Mutating a nanobody against a DUF937 domain-containing protein

A phenylalanine on one of the target's helices is the lone aromatic residue in a site that also offers methionines, threonines and lysines. The target is a DUF937 domain-containing protein from Alcaligenaceae, and the binder is a 112-residue nanobody. Every structure and binding effect described here is computed, not measured.

Target sequence: MTMSLLNSVLSRAASVVLGKDQKEQATLLTAFLQAVNQYPGGINGLLEAFKQGGLGAVVQSWMSQGENLPIAPAQLQQVLGHSMVDDLVSKTGLNQDSVLNHLSSLLPVVVDKIFSQNNNTVNDSGQVDMSQVMSTVFAMLTKK

Starting nanobody: EVQLVESGGGLVQAGGSLRLSCVASGIGADLDFMAWYRQPPGNERDWVATIVLPLTVYADSVKGRFTVSRDNAKNTLYLQMNSLEPEDTATYYCWDPENGIWGQGTLVTVSS

In silico complex, binder last:
Amino acid sequence: MTMSLLNSVLSRAASVVLGKDQKEQATLLTAFLQAVNQYPGGINGLLEAFKQGGLGAVVQSWMSQGENLPIAPAQLQQVLGHSMVDDLVSKTGLNQDSVLNHLSSLLPVVVDKIFSQNNNTVNDSGQVDMSQVMSTVFAMLTKK
Amino acid sequence: EVQLVESGGGLVQAGGSLRLSCVASGIGADLDFMAWYRQPPGNERDWVATIVLPLTVYADSVKGRFTVSRDNAKNTLYLQMNSLEPEDTATYYCWDPENGIWGQGTLVTVSS
């Protein structure tokens, strides 16, 4: 990992997405990861739902080396369904549009980070190890 | 500049309780998005808990035993630690992710 390139990417992501939205994004991401662990099959089950919804290439781009393909808020809503979006709204206090807009921006990067690290971030049941993810993801969302 | 100062560490017997404090000071300090980490002797720093309003989340190893709270009037974040075990022995740090600032830490030793 080159320190210059990675630091530049993390700093620009923090500048672009964090500003005064930093707390909202952190809250939503925390709630999202908790919701993922309650999803059937965990994160693996959720990613399979994306593939079944015709977004297989998009998901694959997030899990591999290279550029992450974008996802639109409407596509995200179709895959997550009303139940999960309503749960995120309830847990965060954010409105539905904010949930979908933040997730559409964050999800490609978060999935990339979860699956690009050579560690035990995801177990055999698809459960995300919150200890490792909280450390990695919040570092990604901050200036340092 | 935000500064964080932890206190309240010490020696405690297994099964006991201890409350850690993290006082935040400086322009831009608030307690809406804060975390507790710990570094066991000879190990890496491990996440313990995060408050990111309206959520408070805990590592599985401390869930049900540790509680994060805040006192905004004193600008202080607390970590109440109950039912302590020797495995909880560590230097405990508070972290302000928004400002990228760590405290200097407070040592907790849990004897068997």
């Amino acid at each position: 990992m080159t320190m210059s390139l990675l630091n530049s990417v993390l700093s620009r992501a923090a500048s672009v997405v964090l500003g005064k939205d930093q707390k909202e994004q952190a809250t939503l991401l925390t709630a999202f990861l908790q919701a993922v662990n309650q999803y059937p099959g965990g994160i693996n089950g959720l990613l399979e739902a994306f593939k079944q919804g015709g977004l297989g290439a998009v998901v694959q781009s997030w899990m591999s080396q290279g550029e992450n393909l974008p996802i639109a808020p409407a596509q995200l809503q179709q895959v997550l369904g009303h139940s999960m979006v309503d749960d995120l709204v309830s847990k965060t206090g954010l409105n539905q549009d904010s949930v979908l807009n933040h997730l559409s921006s964050l999800l490609p990067v978060v999935v990339d980070k979860i699956f690009s690290q050579n560690n035990n971030t995801v177990n055999d049941s698809g459960q995300v190890d919150m200890s490792q993810v909280m450390s990695t993801v919040f570092a990604m969302l901050t200036k340092k | 500049e935000v500064q964080l100062v932890e206190s309240g560490g010490g020696l405690v017997q297994a099964g006991g309780s201890l409350r850690l404090s993290c006082v935040a000071s400086g322009i831009g300090a608030d307690l809406d998005f804060m975390a507790w980490y710990r570094q066991p002797p000879g190990n890496e720093r491990d996440w313990v808990a995060t408050i990111v309003l309206p959520l408070t989340v805990y590592a599985d190893s401390v869930k049900g035993r540790f509680t994060v709270s805040r006192d905004n009037a004193k600008n202080t974040l607390y970590l109440q630690m109950n039912s302590l075990e020797p495995e909880d022995t560590a230097t405990y740090y508070c972290w302000d992710p928004e400002n990228g600032i760590w405290g200097q830490g407070t040592l907790v030793t849990v004897s068997s």

Numbering is sequential along each chain, with no antibody scheme. In the starting model, the nanobody's CDR1 loop meets target Lys23, CDR2 lies across Thr27 to Ala31, and framework Trp47 covers Met130 and Met134. Mutated residues always belong to the nanobody, and the partners they touch belong to the target. Each mutant is compared with the reference, the best design so far.

1. The mutant has serine in place of Glu98 and glutamate in place of Gly100, both in CDR3. Glu98 rests against Lys23, while Gly100 has no lasting partner. Predicted affinity is essentially unchanged, and the reference stays. Glu100 reaches Thr142, but position 98 and nanobody Asp32 no longer pack against Lys23, so gain and loss may cancel.

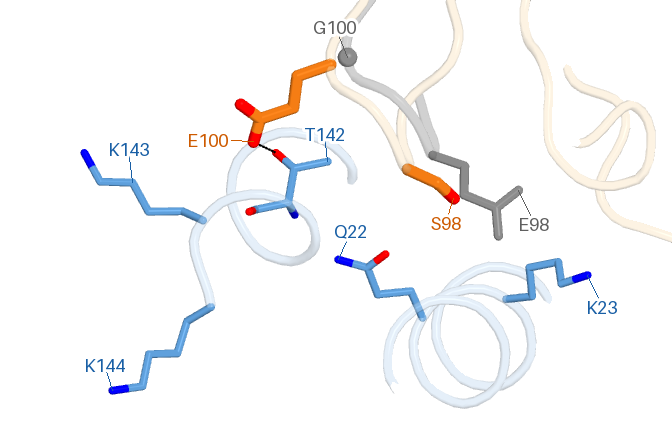
Ser98 and Glu100 near target Lys23 and Thr142, with old side chains gray, new ones orange and target residues blue. Here and below, any dashes link polar atoms that lie close in one sampled model; only those that persist from model to model count as bonds in the text.

2. Isoleucine is tried in place of Leu55, a CDR2 residue touching Thr27, Thr30, Ala31 and Lys91. The mutant ranks lower and is dropped. It has no reliable docked arrangement; perhaps a branch nearer the backbone fits poorly in the loop as it stands.

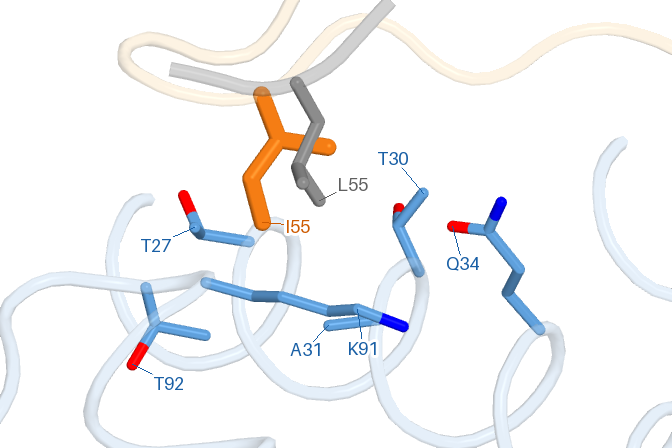
Isoleucine in place of Leu55, beside target Thr27, Thr30, Ala31 and Lys91.

3. Isoleucine in place of Leu55 is now paired with histidine in place of Pro54, which lies against Thr92. Predicted affinity rises, and this mutant becomes the reference. Ile55 touches Thr27 and Ala31, the backbone of nanobody Thr56 gains a hydrogen bond to Gln34, and nanobody Phe33 shifts from Ala26 to Lys23, although Asp30 loses its salt bridge to that lysine. His54 has no steady partner, yet it is the only difference from mutant 2. Removing the rigid proline may let the loop accommodate isoleucine.

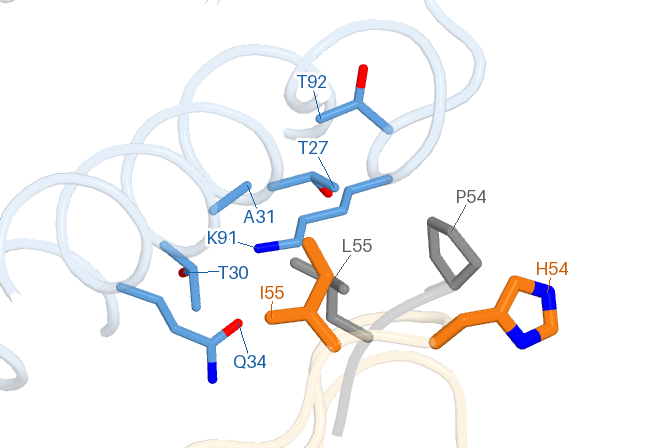
His54 and Ile55 with target Thr27, Ala31, Gln34 and Thr92.

4. This mutant carries isoleucine in place of Phe33, lysine in place of Val57, and tyrosine in place of both Pro97 and Glu98. In the reference, Phe33 touches Lys23 and Leu141, Val57 touches Met130, Pro97 lies on Phe138, and Glu98 forms a salt bridge with Lys23. The predicted effect is strongly negative. No dependable complex emerges, and with nonpolar packing and a charge pair altered together, no single mutation can be blamed.

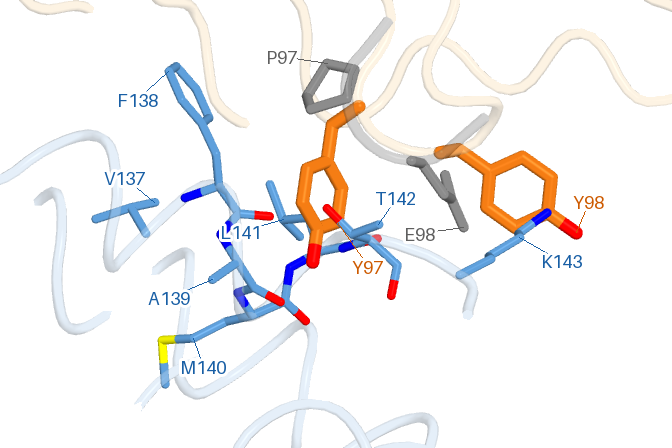
Tyr97 and Tyr98, overlaid on the reference pose, near target Phe138, Leu141 and Thr142.

5. Phenylalanine goes in place of Trp95 and isoleucine in place of Pro97, changing CDR3 residues that both press on Phe138. The pair is expected to reduce affinity greatly. The binding position becomes uncertain, which suggests that greasy side chains are not interchangeable around this ring.

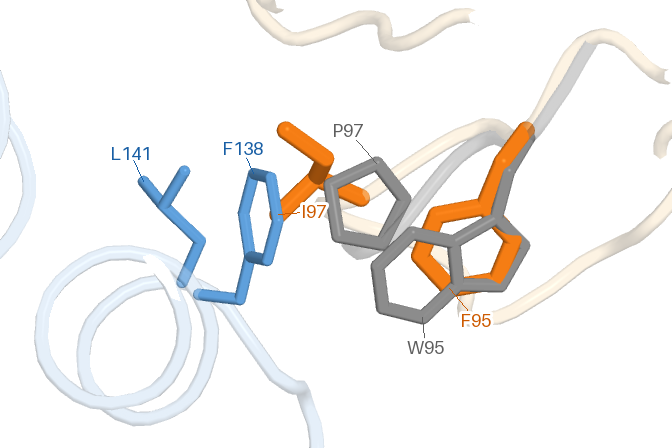
Phe95 and Ile97, overlaid on the reference pose, beside target Phe138 and Leu141.

6. The sole mutation is leucine in place of Phe33, the CDR1 ring that contacts Lys23 and Leu141. Predicted affinity falls sharply. No convincing pose remains. Leucine is nonpolar too, but probably lacks the reach and flat face needed to lie along the lysine while meeting Leu141.

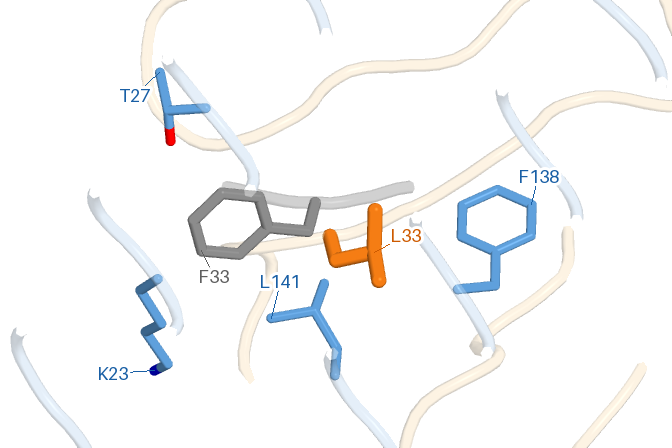
Leucine in place of Phe33, among target Lys23, Thr27, Phe138 and Leu141.

7. The mutations are tryptophan in place of Phe33, glutamine in place of Ile55, histidine in place of Val57 and asparagine in place of Pro97. The old residues cover Lys23 and Leu141, Thr27 and Ala31, Met130, and Phe138, respectively. This mutant ranks far lower. It cannot be placed with confidence; a larger ring and polar groups on nonpolar patches could each contribute.

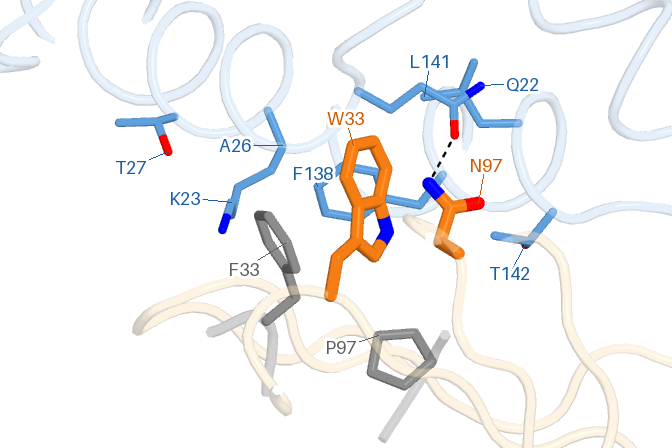
Trp33 and Asn97 near target Lys23, Phe138 and Leu141.

8. Asparagine is put in place of both Phe33, which meets Lys23 and Leu141, and Val57, which meets Met130. A large drop in predicted affinity follows. The model settles on no clear complex, plausibly because small amides cover these surfaces poorly and are costly to remove from water.

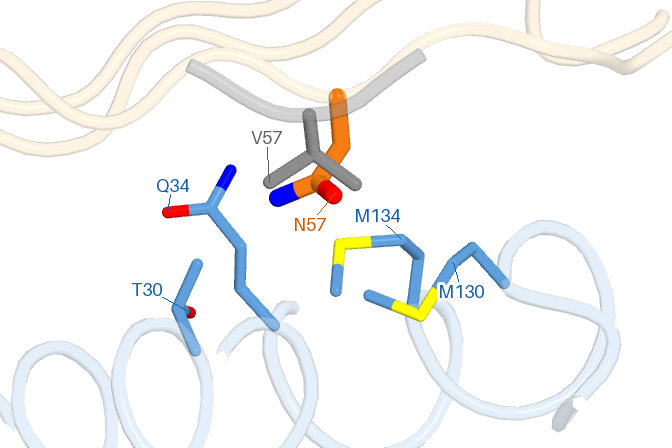
Asparagine in place of Val57, near target Thr30, Gln34, Met130 and Met134.

9. Glycine in place of Pro97 removes a ring that sits against Phe138. The mutant ranks far below the reference. Its docking is unresolved. Glycine offers no side chain and frees the backbone, so both packing and CDR3 shape may suffer.

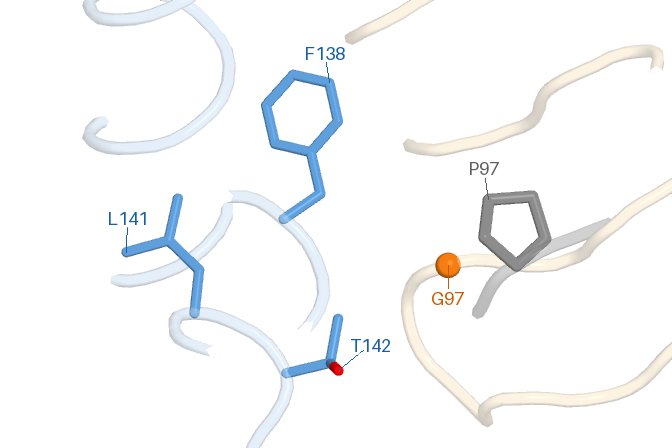
Glycine in place of Pro97, beside target Phe138, Leu141 and Thr142.

10. Here isoleucine stands in place of Thr56, whose backbone bonds to Gln34, and histidine in place of Asn99, which has no regular partner. The predicted effect is negative, so neither is kept. The backbone bond survives and His99 also finds no partner, leaving the decline unexplained by contacts.

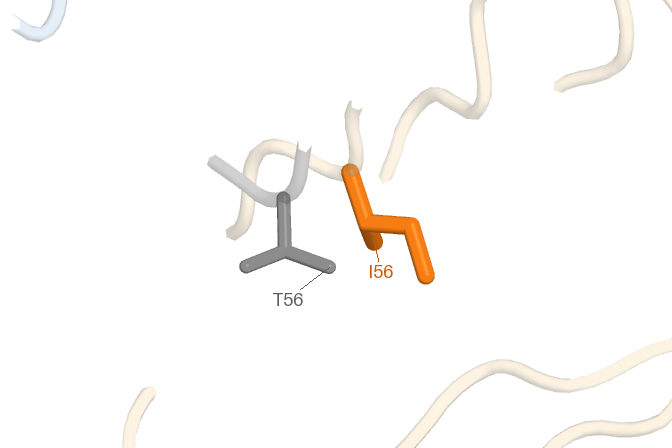
Isoleucine in place of Thr56, with no target residue near enough to draw.

11. Leucine in place of Val52 lengthens a CDR2 side chain that touches Thr27 and Thr30. The mutation is expected to enhance affinity and joins the reference. Leu52 keeps the same partners, while neighboring Leu53 loses its packing on Thr27. The contacts give no clear cause, though leucine may fill the space more snugly.

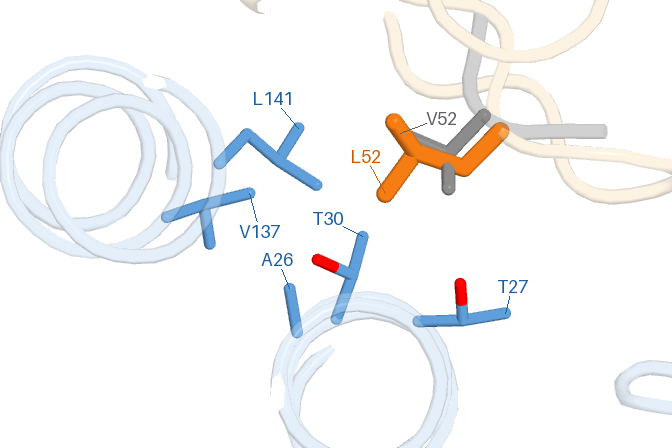
Leucine in place of Val52, among target Ala26, Thr27, Thr30 and Val137.

12. This mutant has tyrosine in place of Phe33, methionine in place of Leu52, serine in place of Leu53 and isoleucine in place of Glu98. Beforehand, Phe33 touches Lys23 and Leu141, Leu52 touches Thr27 and Thr30, Leu53 only grazes Thr27 and Thr92, and Glu98 pairs with Lys23. It ranks higher, and all four mutations are carried forward. Tyr33 keeps the ring contacts and adds a hydrogen bond to Thr27, which Ser53 just brushes. Flexible Met52 spans Ala26, Thr27, Val137 and Phe138. Ile98 gives up the salt bridge but lies against Lys143, with a hydrogen bond between their backbones. Any of these changes may help, but none is tested alone.

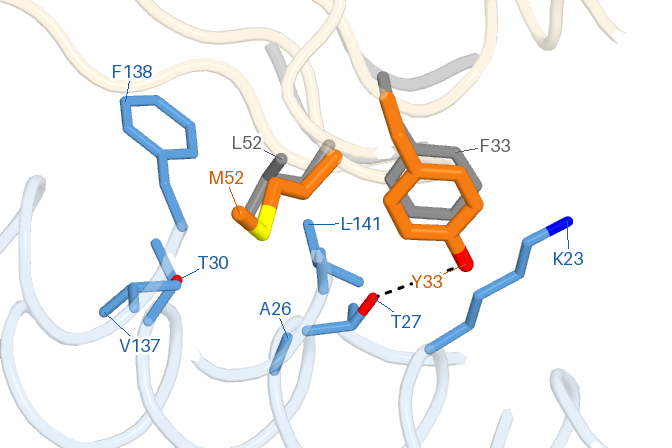
Tyr33 and Met52 with target Lys23, Thr27, Val137, Phe138 and Leu141.

13. Leucine is introduced in place of Ile27, tryptophan in place of Tyr33, glycine in place of Ala35 and lysine in place of Thr56. Ile27 has no steady partner, Tyr33 engages Lys23, Thr27 and Leu141, Ala35 touches Phe138, and the Thr56 backbone bonds to Gln34. Predicted affinity falls steeply. No trustworthy pose is found. Crowding at position 33 and a gap beside Phe138 are both possible causes.

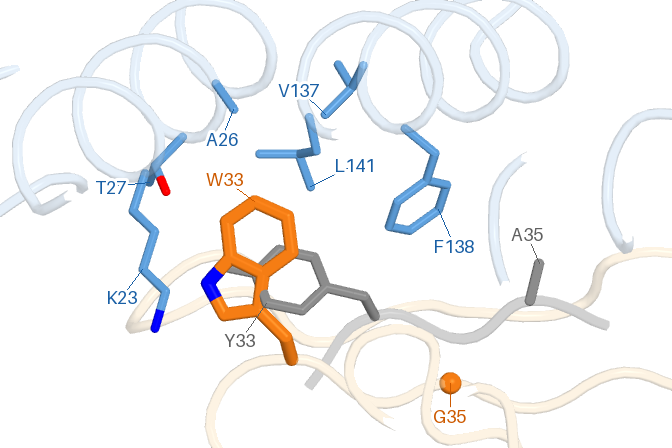
Trp33 and Gly35 near target Lys23, Thr27, Phe138 and Leu141.

14. The mutant combines tyrosine in place of Ile27, arginine in place of Tyr33, leucine in place of Ile55 and asparagine in place of Val57. Ile27 is again free of the target, Tyr33 meets Lys23, Thr27 and Leu141, Ile55 meets Thr27 and Ala31, and Val57 meets Thr30 and Met130. The set is expected to reduce affinity severely. Its placement is unclear. Repulsion between Arg33 and Lys23 is one candidate among several.

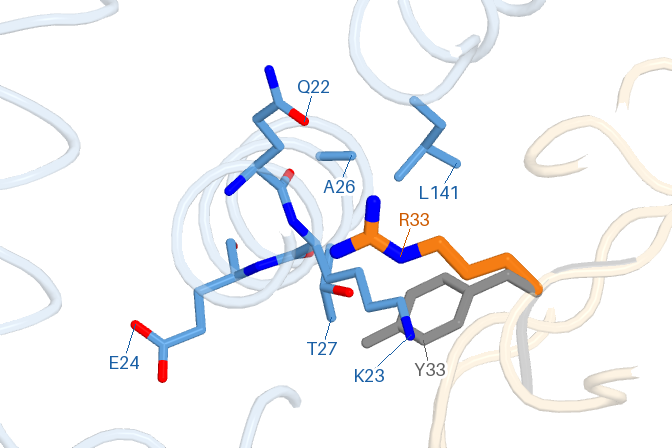
Arginine in place of Tyr33, overlaid on the reference pose, near target Lys23, Thr27 and Leu141.

15. Tryptophan in place of Met52 enlarges the residue lodged among Ala26, Thr27, Val137 and Phe138. The predicted effect is negative and large. No well-defined complex results. Since valine, leucine and methionine are all accommodated here, the rigid double ring is probably too bulky.

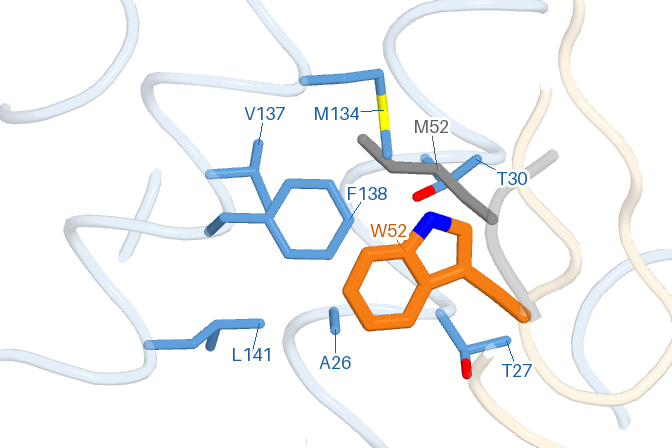
Tryptophan in place of Met52, among target Ala26, Thr27, Val137 and Phe138.

16. Glycine is again tried in place of Pro97, which now both touches Phe138 and forms a backbone hydrogen bond with Thr142. The mutant ranks lower. That bond persists, but position 97 and framework Tyr37 and Trp47 all lose contact with Phe138, and Tyr33 loses its bond to Thr27. Proline thus appears to steady the wider interface. The penalty is milder than in mutant 9, perhaps because this reference has additional anchors.

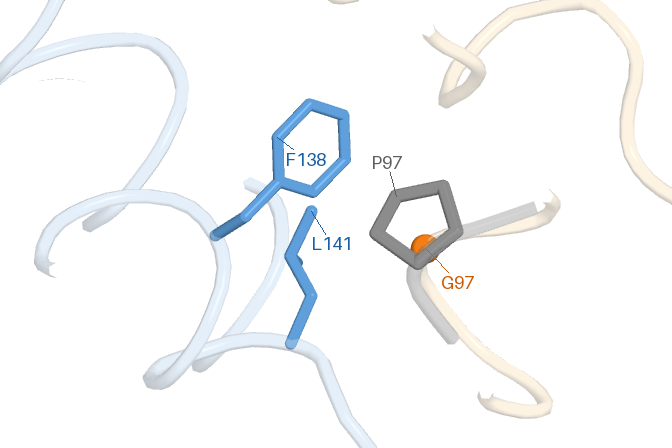
Glycine in place of Pro97, beside target Phe138 and Leu141.

The best design overall is mutant 12, which ranks far above the start and has a confidently modelled interface. It carries the new residues Tyr33, Met52, Ser53, His54, Ile55 and Ile98.

Final nanobody: EVQLVESGGGLVQAGGSLRLSCVASGIGADLDYMAWYRQPPGNERDWVATIMSHITVYADSVKGRFTVSRDNAKNTLYLQMNSLEPEDTATYYCWDPINGIWGQGTLVTVSS

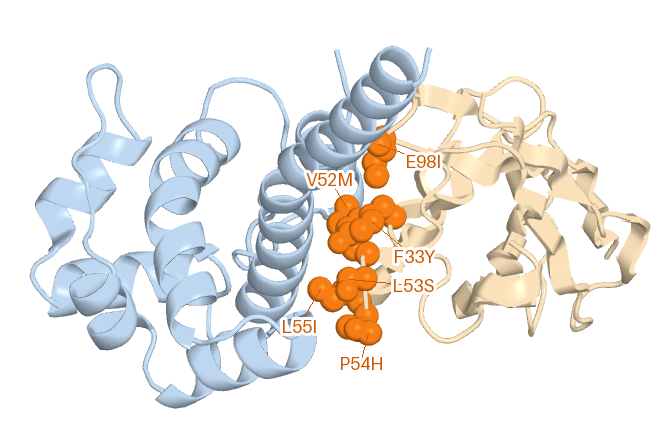
The whole final complex, with the target pale blue, the nanobody pale orange and side chains that differ from the start as orange spheres.

The predictions favor a binder that surrounds target Phe138 with close nonpolar packing, supplied here by Ala35, Tyr37, Trp47, Thr50, Met52 and Pro97. Position 33 suits a single aromatic ring against Lys23 and Leu141, with tyrosine also able to bond to Thr27. Position 52 suits a medium-sized nonpolar chain, and position 97 suits proline. Nonpolar Ile55 and Val57 cover the stretch from Thr27 to Ala31 and Met130, although isoleucine is favored only alongside His54. At the edges, nanobody Asp30 pairs with Lys23, and the backbone bonds to Gln34, Thr142 and Lys143. The predictions disfavor leucine at 33, tryptophan at 52 and glycine at 97. Polar residues at 55 or 57 also look risky, but that evidence comes only from combined mutations.